# Fitting a helical minibinder to a DUF2383 domain

How does a small protein grip a surface that is oily, charged and polar all at once? The target, a DUF2383 domain-containing protein from Rubinisphaera, presents helices on which methionines, leucines and aromatic rings lie among acidic and basic side chains. Beside them runs a loop offering hydroxyls and backbone groups for hydrogen bonds.

Target sequence: MKEKQLEIYLSDHAAMMTAERELIDRVRRENESIEDFVPLAQFLERLEAEVESEHEIVEQLLTHAASHTDPLKEMGAWFAEKLGRLKFNGQLSGYSELSRVVELEGLIALAGMRVCFWRALPEQLVLNSTKINDNLRELASRAEDQVEQLRKFHHQASGQAFSC

Starting binder sequence: MVEHLRSMAGIAAFYYGLRKRVLEYDIAAVAARGDSPESREKLRELREQLRALISNYREIQAEFREAIEQAEREEAAARS

Modelled complex:
Amino acid sequence: MKEKQLEIYLSDHAAMMTAERELIDRVRRENESIEDFVPLAQFLERLEAEVESEHEIVEQLLTHAASHTDPLKEMGAWFAEKLGRLKFNGQLSGYSELSRVVELEGLIALAGMRVCFWRALPEQLVLNSTKINDNLRELASRAEDQVEQLRKFHHQASGQAFSC
Amino acid sequence: MVEHLRSMAGIAAFYYGLRKRVLEYDIAAVAARGDSPESREKLRELREQLRALISNYREIQAEFREAIEQAEREEAAARS
Repeated sequence: MKEKQLEIYLSDHAAMMTAERELIDRVRRENESIEDFVPLAQFLERLEAEVESEHEIVEQLLTHAASHTDPLKEMGAWFAEKLGRLKFNGQLSGYSELSRVVELEGLIALAGMRVCFWRALPEQLVLNSTKINDNLRELASRAEDQVEQLRKFHHQASGQAFSC
Repeated sequence: MVEHLRSMAGIAAFYYGLRKRVLEYDIAAVAARGDSPESREKLRELREQLRALISNYREIQAEFREAIEQAEREEAAARS
């Protein structure tokens, strides 16, 4: 197994999951008080927990794949701090219908990358690090379901934004 | 190290681009509602947020640039 390439791949996707969690949190907050999109906010609450759990799995895999995990953990925290400076605790009023459509497209893209990620990892890596058998197949299938749900909400959001 | 930092910079650019577009769309939507005291105050707030986002990202870009340059120097020194 090419350990350096696996380390890079795991680290890249951990960073993408950091950005995904930030975007999920923002979109959930933007929609939780909007009657037609309360179901989206409820879904995003569950999605946030699921991606947090997947991020923890990736951190565990990095511990097994890398002989020098402290610099990678420090870099991850450093990166999370940078993304934190790009978010706002500002007022949610003024949120446009087009913004919802575009944010859902971002979430679809990020979830789609997680499907690819869980399918690309060698099976023995996960089986050696957890007690849950078939975790990679289950994680990939769950991400596919998440993409499908996000596409349904995107259809709802685009119908609202572009209707006459 | 360098490759990790470059990848993180690309992810930050993606996230920034999305946040910036969202603010620009929100500004356009509020502006389309017409001129009122409420609309003017909302526009001022959104435009301030947009300026802050742009400024914060410029600082973040500089920090990535500095971190990458330091990592490159450290890798070069390790080869000497």

The 80-residue binder meets this surface with two helices. Every structure and binding effect here is computed rather than measured. Each candidate is built on the current lead, the best design so far, and compared with it. All changes are in the binder.

## The middle of the two helices

Problem: A52, on the binder's second helix, makes no lasting contact with the target. What does A52E do?

Solution: Predicted binding is essentially unchanged, and the starting design remains the current lead. The glutamate finds no partner either, which probably explains why its charge matters little.

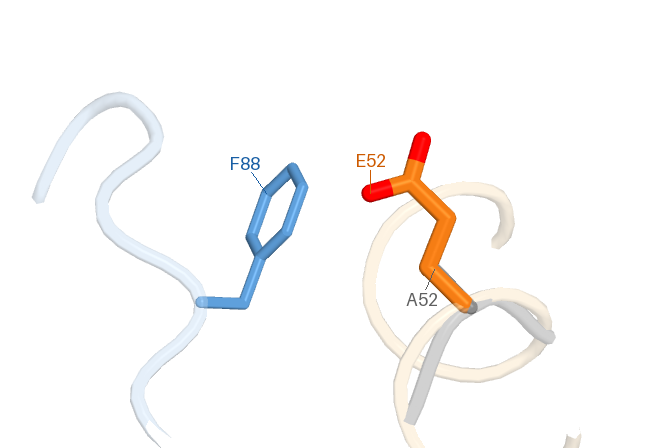
A52E is shown near target F88, with the old side chain gray, the new one orange and the target's residues blue. Only one of the repeated predictions is pictured each time, with dashes for its possible hydrogen bonds; some don't hold up in repeat predictions, and the text doesn't count them.

Problem: Farther along that helix, I60 rests against target K82, R85 and L86. How does I60V, one carbon smaller, fare?

Solution: It scores about the same and is set aside. Valine keeps target K82 and R85 but loses L86, while binder F64 picks up target K82, perhaps compensating.

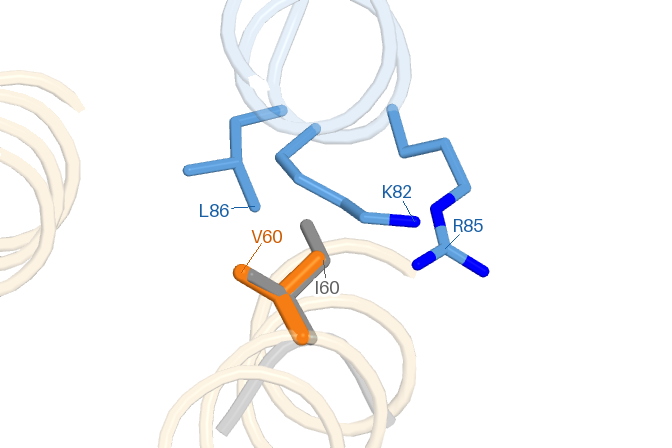
I60V is shown with target K82, R85 and L86.

Problem: On the first helix, R19 forms a salt bridge with target E103 and lies against the like-charged target R26. What follows from R19L?

Solution: This candidate comes out ahead in the prediction and becomes the current lead. Leucine still touches target R26 and adds target L86 and F88. Relief of repulsion and new hydrophobic packing probably outweigh the lost salt bridge.

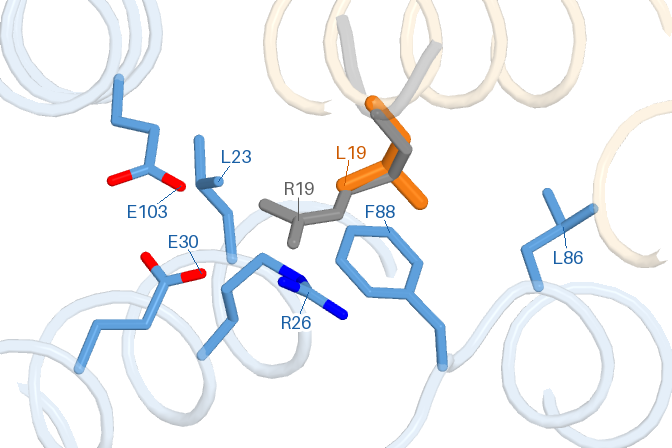
R19L is shown among target R26, L86, F88 and E103.

Problem: Y57, on the second helix, leans on target L86. What happens with Y57D?

Solution: The prediction hardly moves, and tyrosine stays. Aspartate only grazes target L86, but contacts appear elsewhere, including a hydrogen bond from binder Q49 to the backbone of target N89. These may offset the loss.

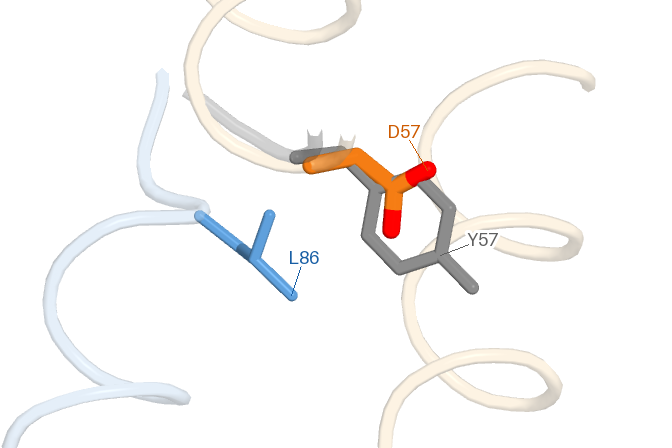
Y57D is shown beside target L86.

## The ends of the interface and the first helix

Problem: S7, on the first helix, hydrogen-bonds to target D12, while K42, on the second, touches target S93. How does S7D/K42V compare?

Solution: Predicted binding is improved, and both changes enter the current lead. Binder D7 sits against target D12, an apparently unfavorable pairing of acids, and V42 only brushes target S93 and G94. Binder H4 switches its hydrogen bond from target E7 to D12, and binder R21 reaches target V102. These shifts may help, but the contacts give no clear explanation, and neither change can be credited alone.

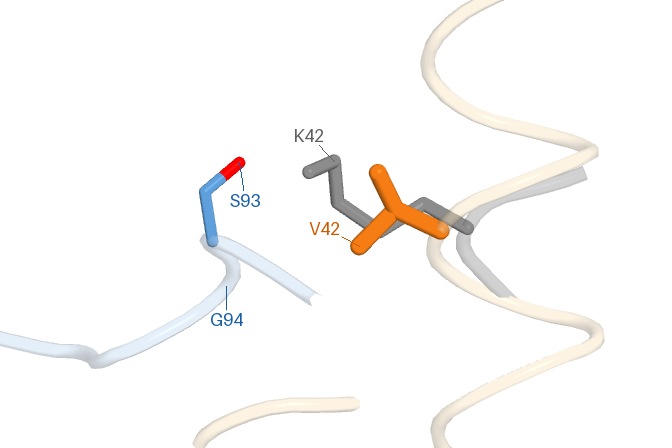
K42V is shown with target S93 and G94.

Problem: I11, on the first helix, nestles among target A15, M16 and F79. What is the effect of I11T?

Solution: The candidate is inferior by the score and is dropped. Threonine keeps target M16 and F79 but loses A15. A shorter side chain bearing a hydroxyl probably suits this nonpolar patch less well.

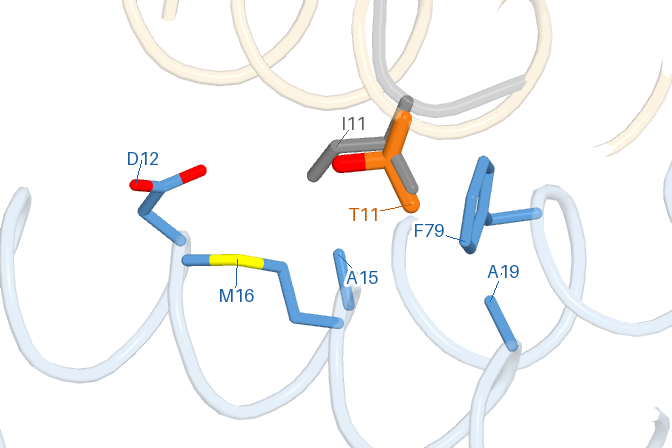
I11T is shown among target A15, M16 and F79.

Problem: I11H/L23V alters that same isoleucine together with first-helix L23, which touches target F88. Where does this pair land?

Solution: It comes out far behind in the prediction, and neither change is kept. Valine retains target F88, while histidine, like threonine, loses target A15. Binder Y15 also loses target L23. Polarity at position 11 is a plausible cause, although the valine's share is unknown.

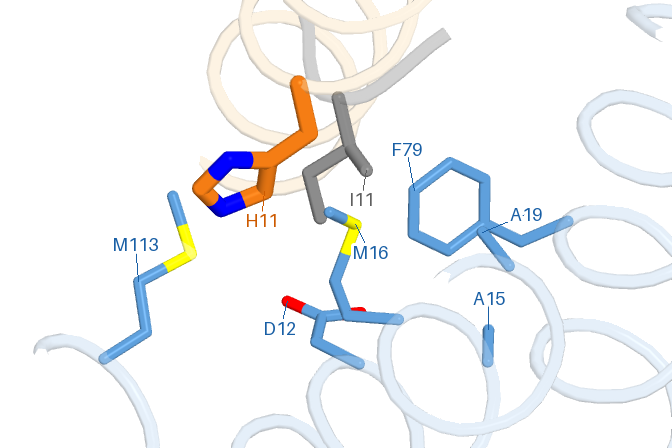
I11H is shown with target A15, M16, F79 and M113.

## The target's loop and the helix leading into it

Problem: Binder A52 still has no steady partner, and I60 still meets target K82, R85 and L86. What do the changes do together, as A52E/I60V?

Solution: The result is roughly a tie, so the current lead stands. Glutamate remains unengaged and valine again gives up target L86, much as each does separately.

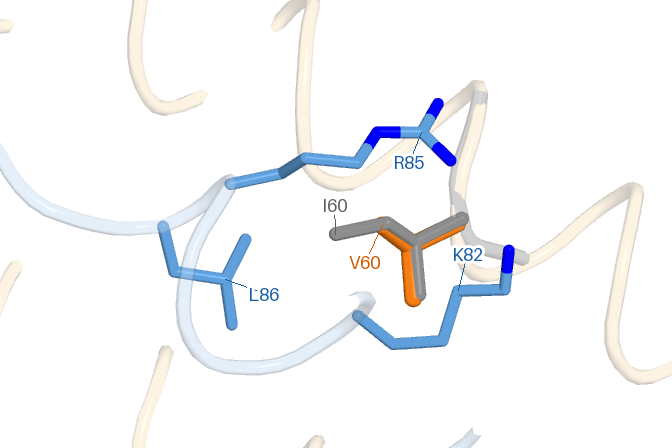
I60V is shown against target K82, R85 and L86.

Problem: D26, on the first helix, lies against target G94 and Y95 and hydrogen-bonds to target S96 and S99, including the S96 backbone. What comes of reversing its charge with D26R?

Solution: Predicted binding is reduced, and aspartate stays. Arginine gains a salt bridge to target E30, touches target L92 and S96, and bonds to the backbone of target G94. These apparently cannot replace the compact network that a short carboxylate makes with the serines.

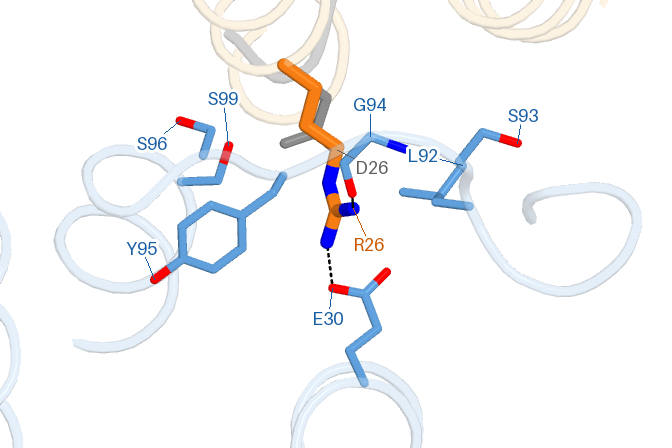
D26R is shown with target E30, L92, G94, S96 and S99.

Problem: E45, on the second helix, has no persistent target contact. Does shortening it with E45D matter?

Solution: The score is about level, and the change is not adopted. Aspartate keeps the charge and likewise finds no partner, so the target probably senses little difference.

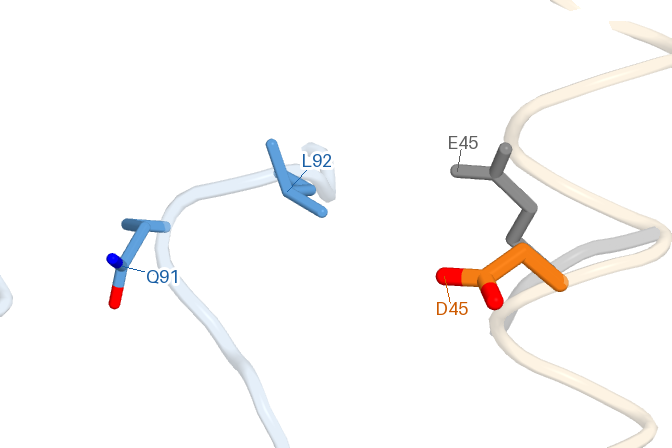
E45D is shown near target Q91 and L92.

Problem: S39, also on the second helix, has no regular partner, whereas I60 contacts target K82, R85 and L86. How does S39I/I60V perform?

Solution: It is far inferior by the score and is discarded. Binder I39 makes no steady contact, and V60 loses target L86 as before. Since I60V has been tolerated, suspicion falls on S39I or the combination. Isoleucine might disturb the binder near the turn between its helices, but the contacts do not explain so large a drop.

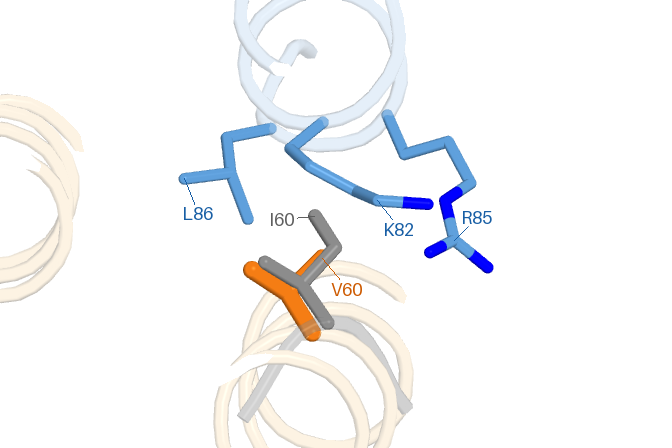
I60V is shown alongside target K82, R85 and L86.

Problem: On the second helix, E45 is unengaged and L53 presses on target L86. What does E45Q/L53I bring?

Solution: Predicted binding holds about steady, leaving the current lead in place. Glutamine stays unengaged, and isoleucine touches target L86 and F88. Binder Y57 loses target L86 and binder R21 loses target V102, so gains and losses may cancel.

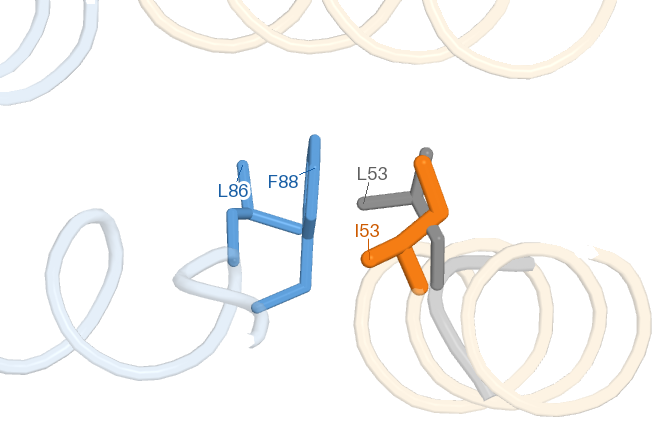
L53I is shown with target L86 and F88.

Problem: What does I60V do alone in the current lead, where isoleucine spans target K82, R85 and L86?

Solution: It finishes about even in the prediction and is not retained. Valine now holds only target K82, suggesting that isoleucine's full reach is dispensable. This strengthens the case that the large drop with S39I/I60V depends on S39I.

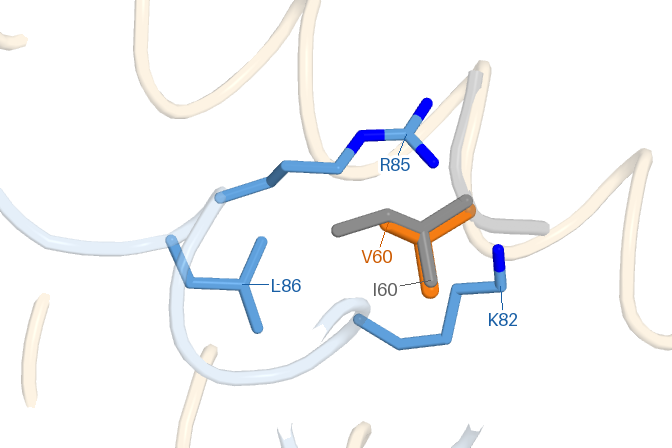
I60V is shown facing target K82, R85 and L86.

## From the center out to the loop

Problem: Y15, midway along the first helix, contacts target E22, L23 and L86. How does a larger ring, Y15W, fare?

Solution: Predicted binding is sharply reduced, so tyrosine remains. Tryptophan loses target E22 but adds target A19, L83 and a hydrogen bond to the target's L86 backbone. Farther off, binder H4 loses target S11 and M75, and binder D7 no longer rests on target D12. The bulky ring may shift the helix, gaining local contacts at the expense of distant ones.

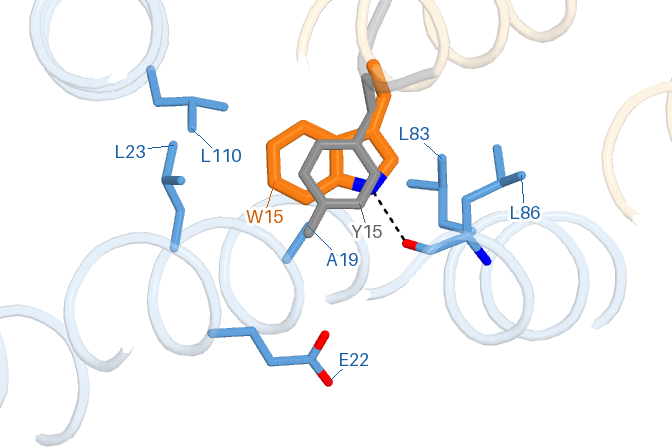
Y15W is shown among target A19, E22, L23, L83 and L86.

Problem: V42, on the second helix, skims target S93 and G94. What happens when V42T introduces a hydroxyl?

Solution: Little changes in the prediction, and valine is kept. The similarly shaped threonine meets those residues just as lightly, probably too lightly for its polarity to count.

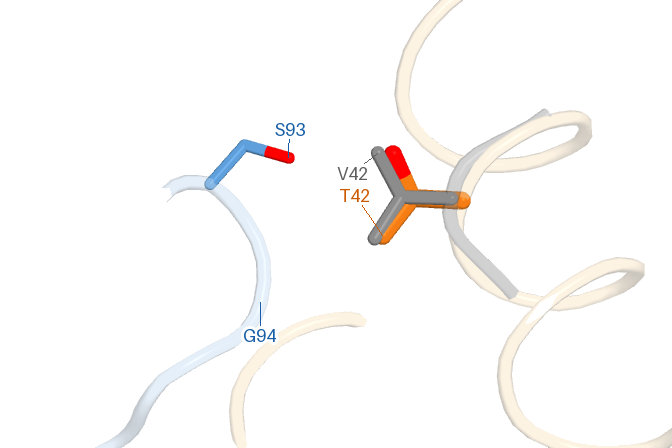
V42T is shown beside target S93 and G94.

Problem: First-helix A29 scarcely reaches target S96, and second-helix L53 lies on target L86. What is the result of A29D/L53I?

Solution: The candidate is on a par with the current lead by the score and goes no further. Aspartate settles against target S96 and isoleucine keeps target L86. Binder R21 and Y57 again lose their contacts, possibly balancing the gain.

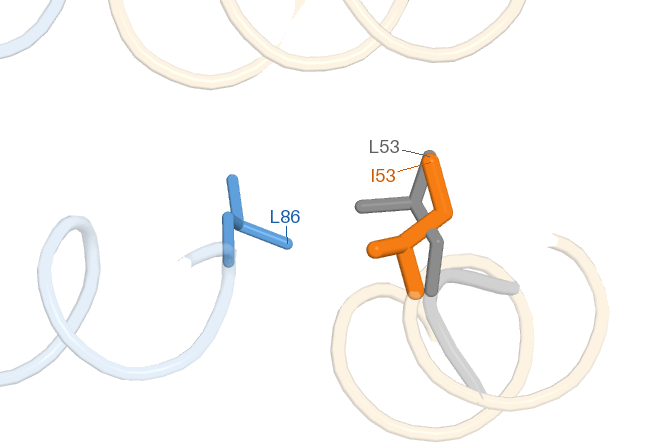
L53I is shown next to target L86.

Problem: On the second helix, E45 lacks a steady partner and Q49 touches target F88. How does E45Q/Q49D, which moves a negative charge one turn along, compare?

Solution: Predicted binding is about unchanged, and neither change is carried forward. Binder Q45 reaches target Q91 and binder D49 keeps target F88, while binder D26 loses a hydrogen bond to target S96. The loop contacts seem to rearrange without net benefit.

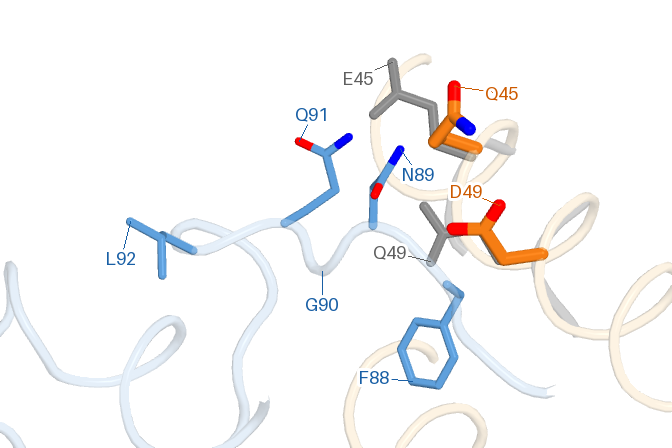
E45Q/Q49D is shown with target F88, N89 and Q91.

## What the target asks of a binder

The best design overall carries S7D/R19L/K42V. It comes out far ahead of the start in the prediction, with a confidently modelled interface.

Final binder sequence: MVEHLRDMAGIAAFYYGLLKRVLEYDIAAVAARGDSPESREVLRELREQLRALISNYREIQAEFREAIEQAEREEAAARS

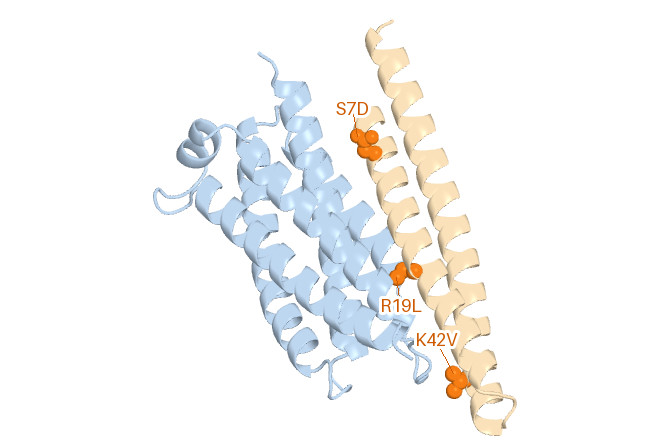
The final complex shows the target in pale blue and the binder in pale orange, with the S7D/R19L/K42V side chains as orange spheres.

The predictions favor a largely nonpolar face on the binder's first helix: isoleucine at 11 against target A15, M16 and F79, tyrosine rather than tryptophan at 15, and leucine at 19 beside target R26, L86 and F88. At 26 they favor aspartate, a short hydrogen-bond acceptor for target S96 and S99. Binder D7 and V42 are supported only as a pair.

The second helix is more tolerant in the predictions, accepting the changes tried at 45, 49, 52, 53, 57 and 60. Its E59 and E63 form salt bridges to target R85, and its F64 covers target W78 and F79, though these positions are untested.

The predictions argue against polar residues at 11, extra bulk at 15, arginine at 19 or 26, and probably isoleucine at 39. They appear to reward side chains whose size and chemistry match their surroundings more than those that simply add contacts.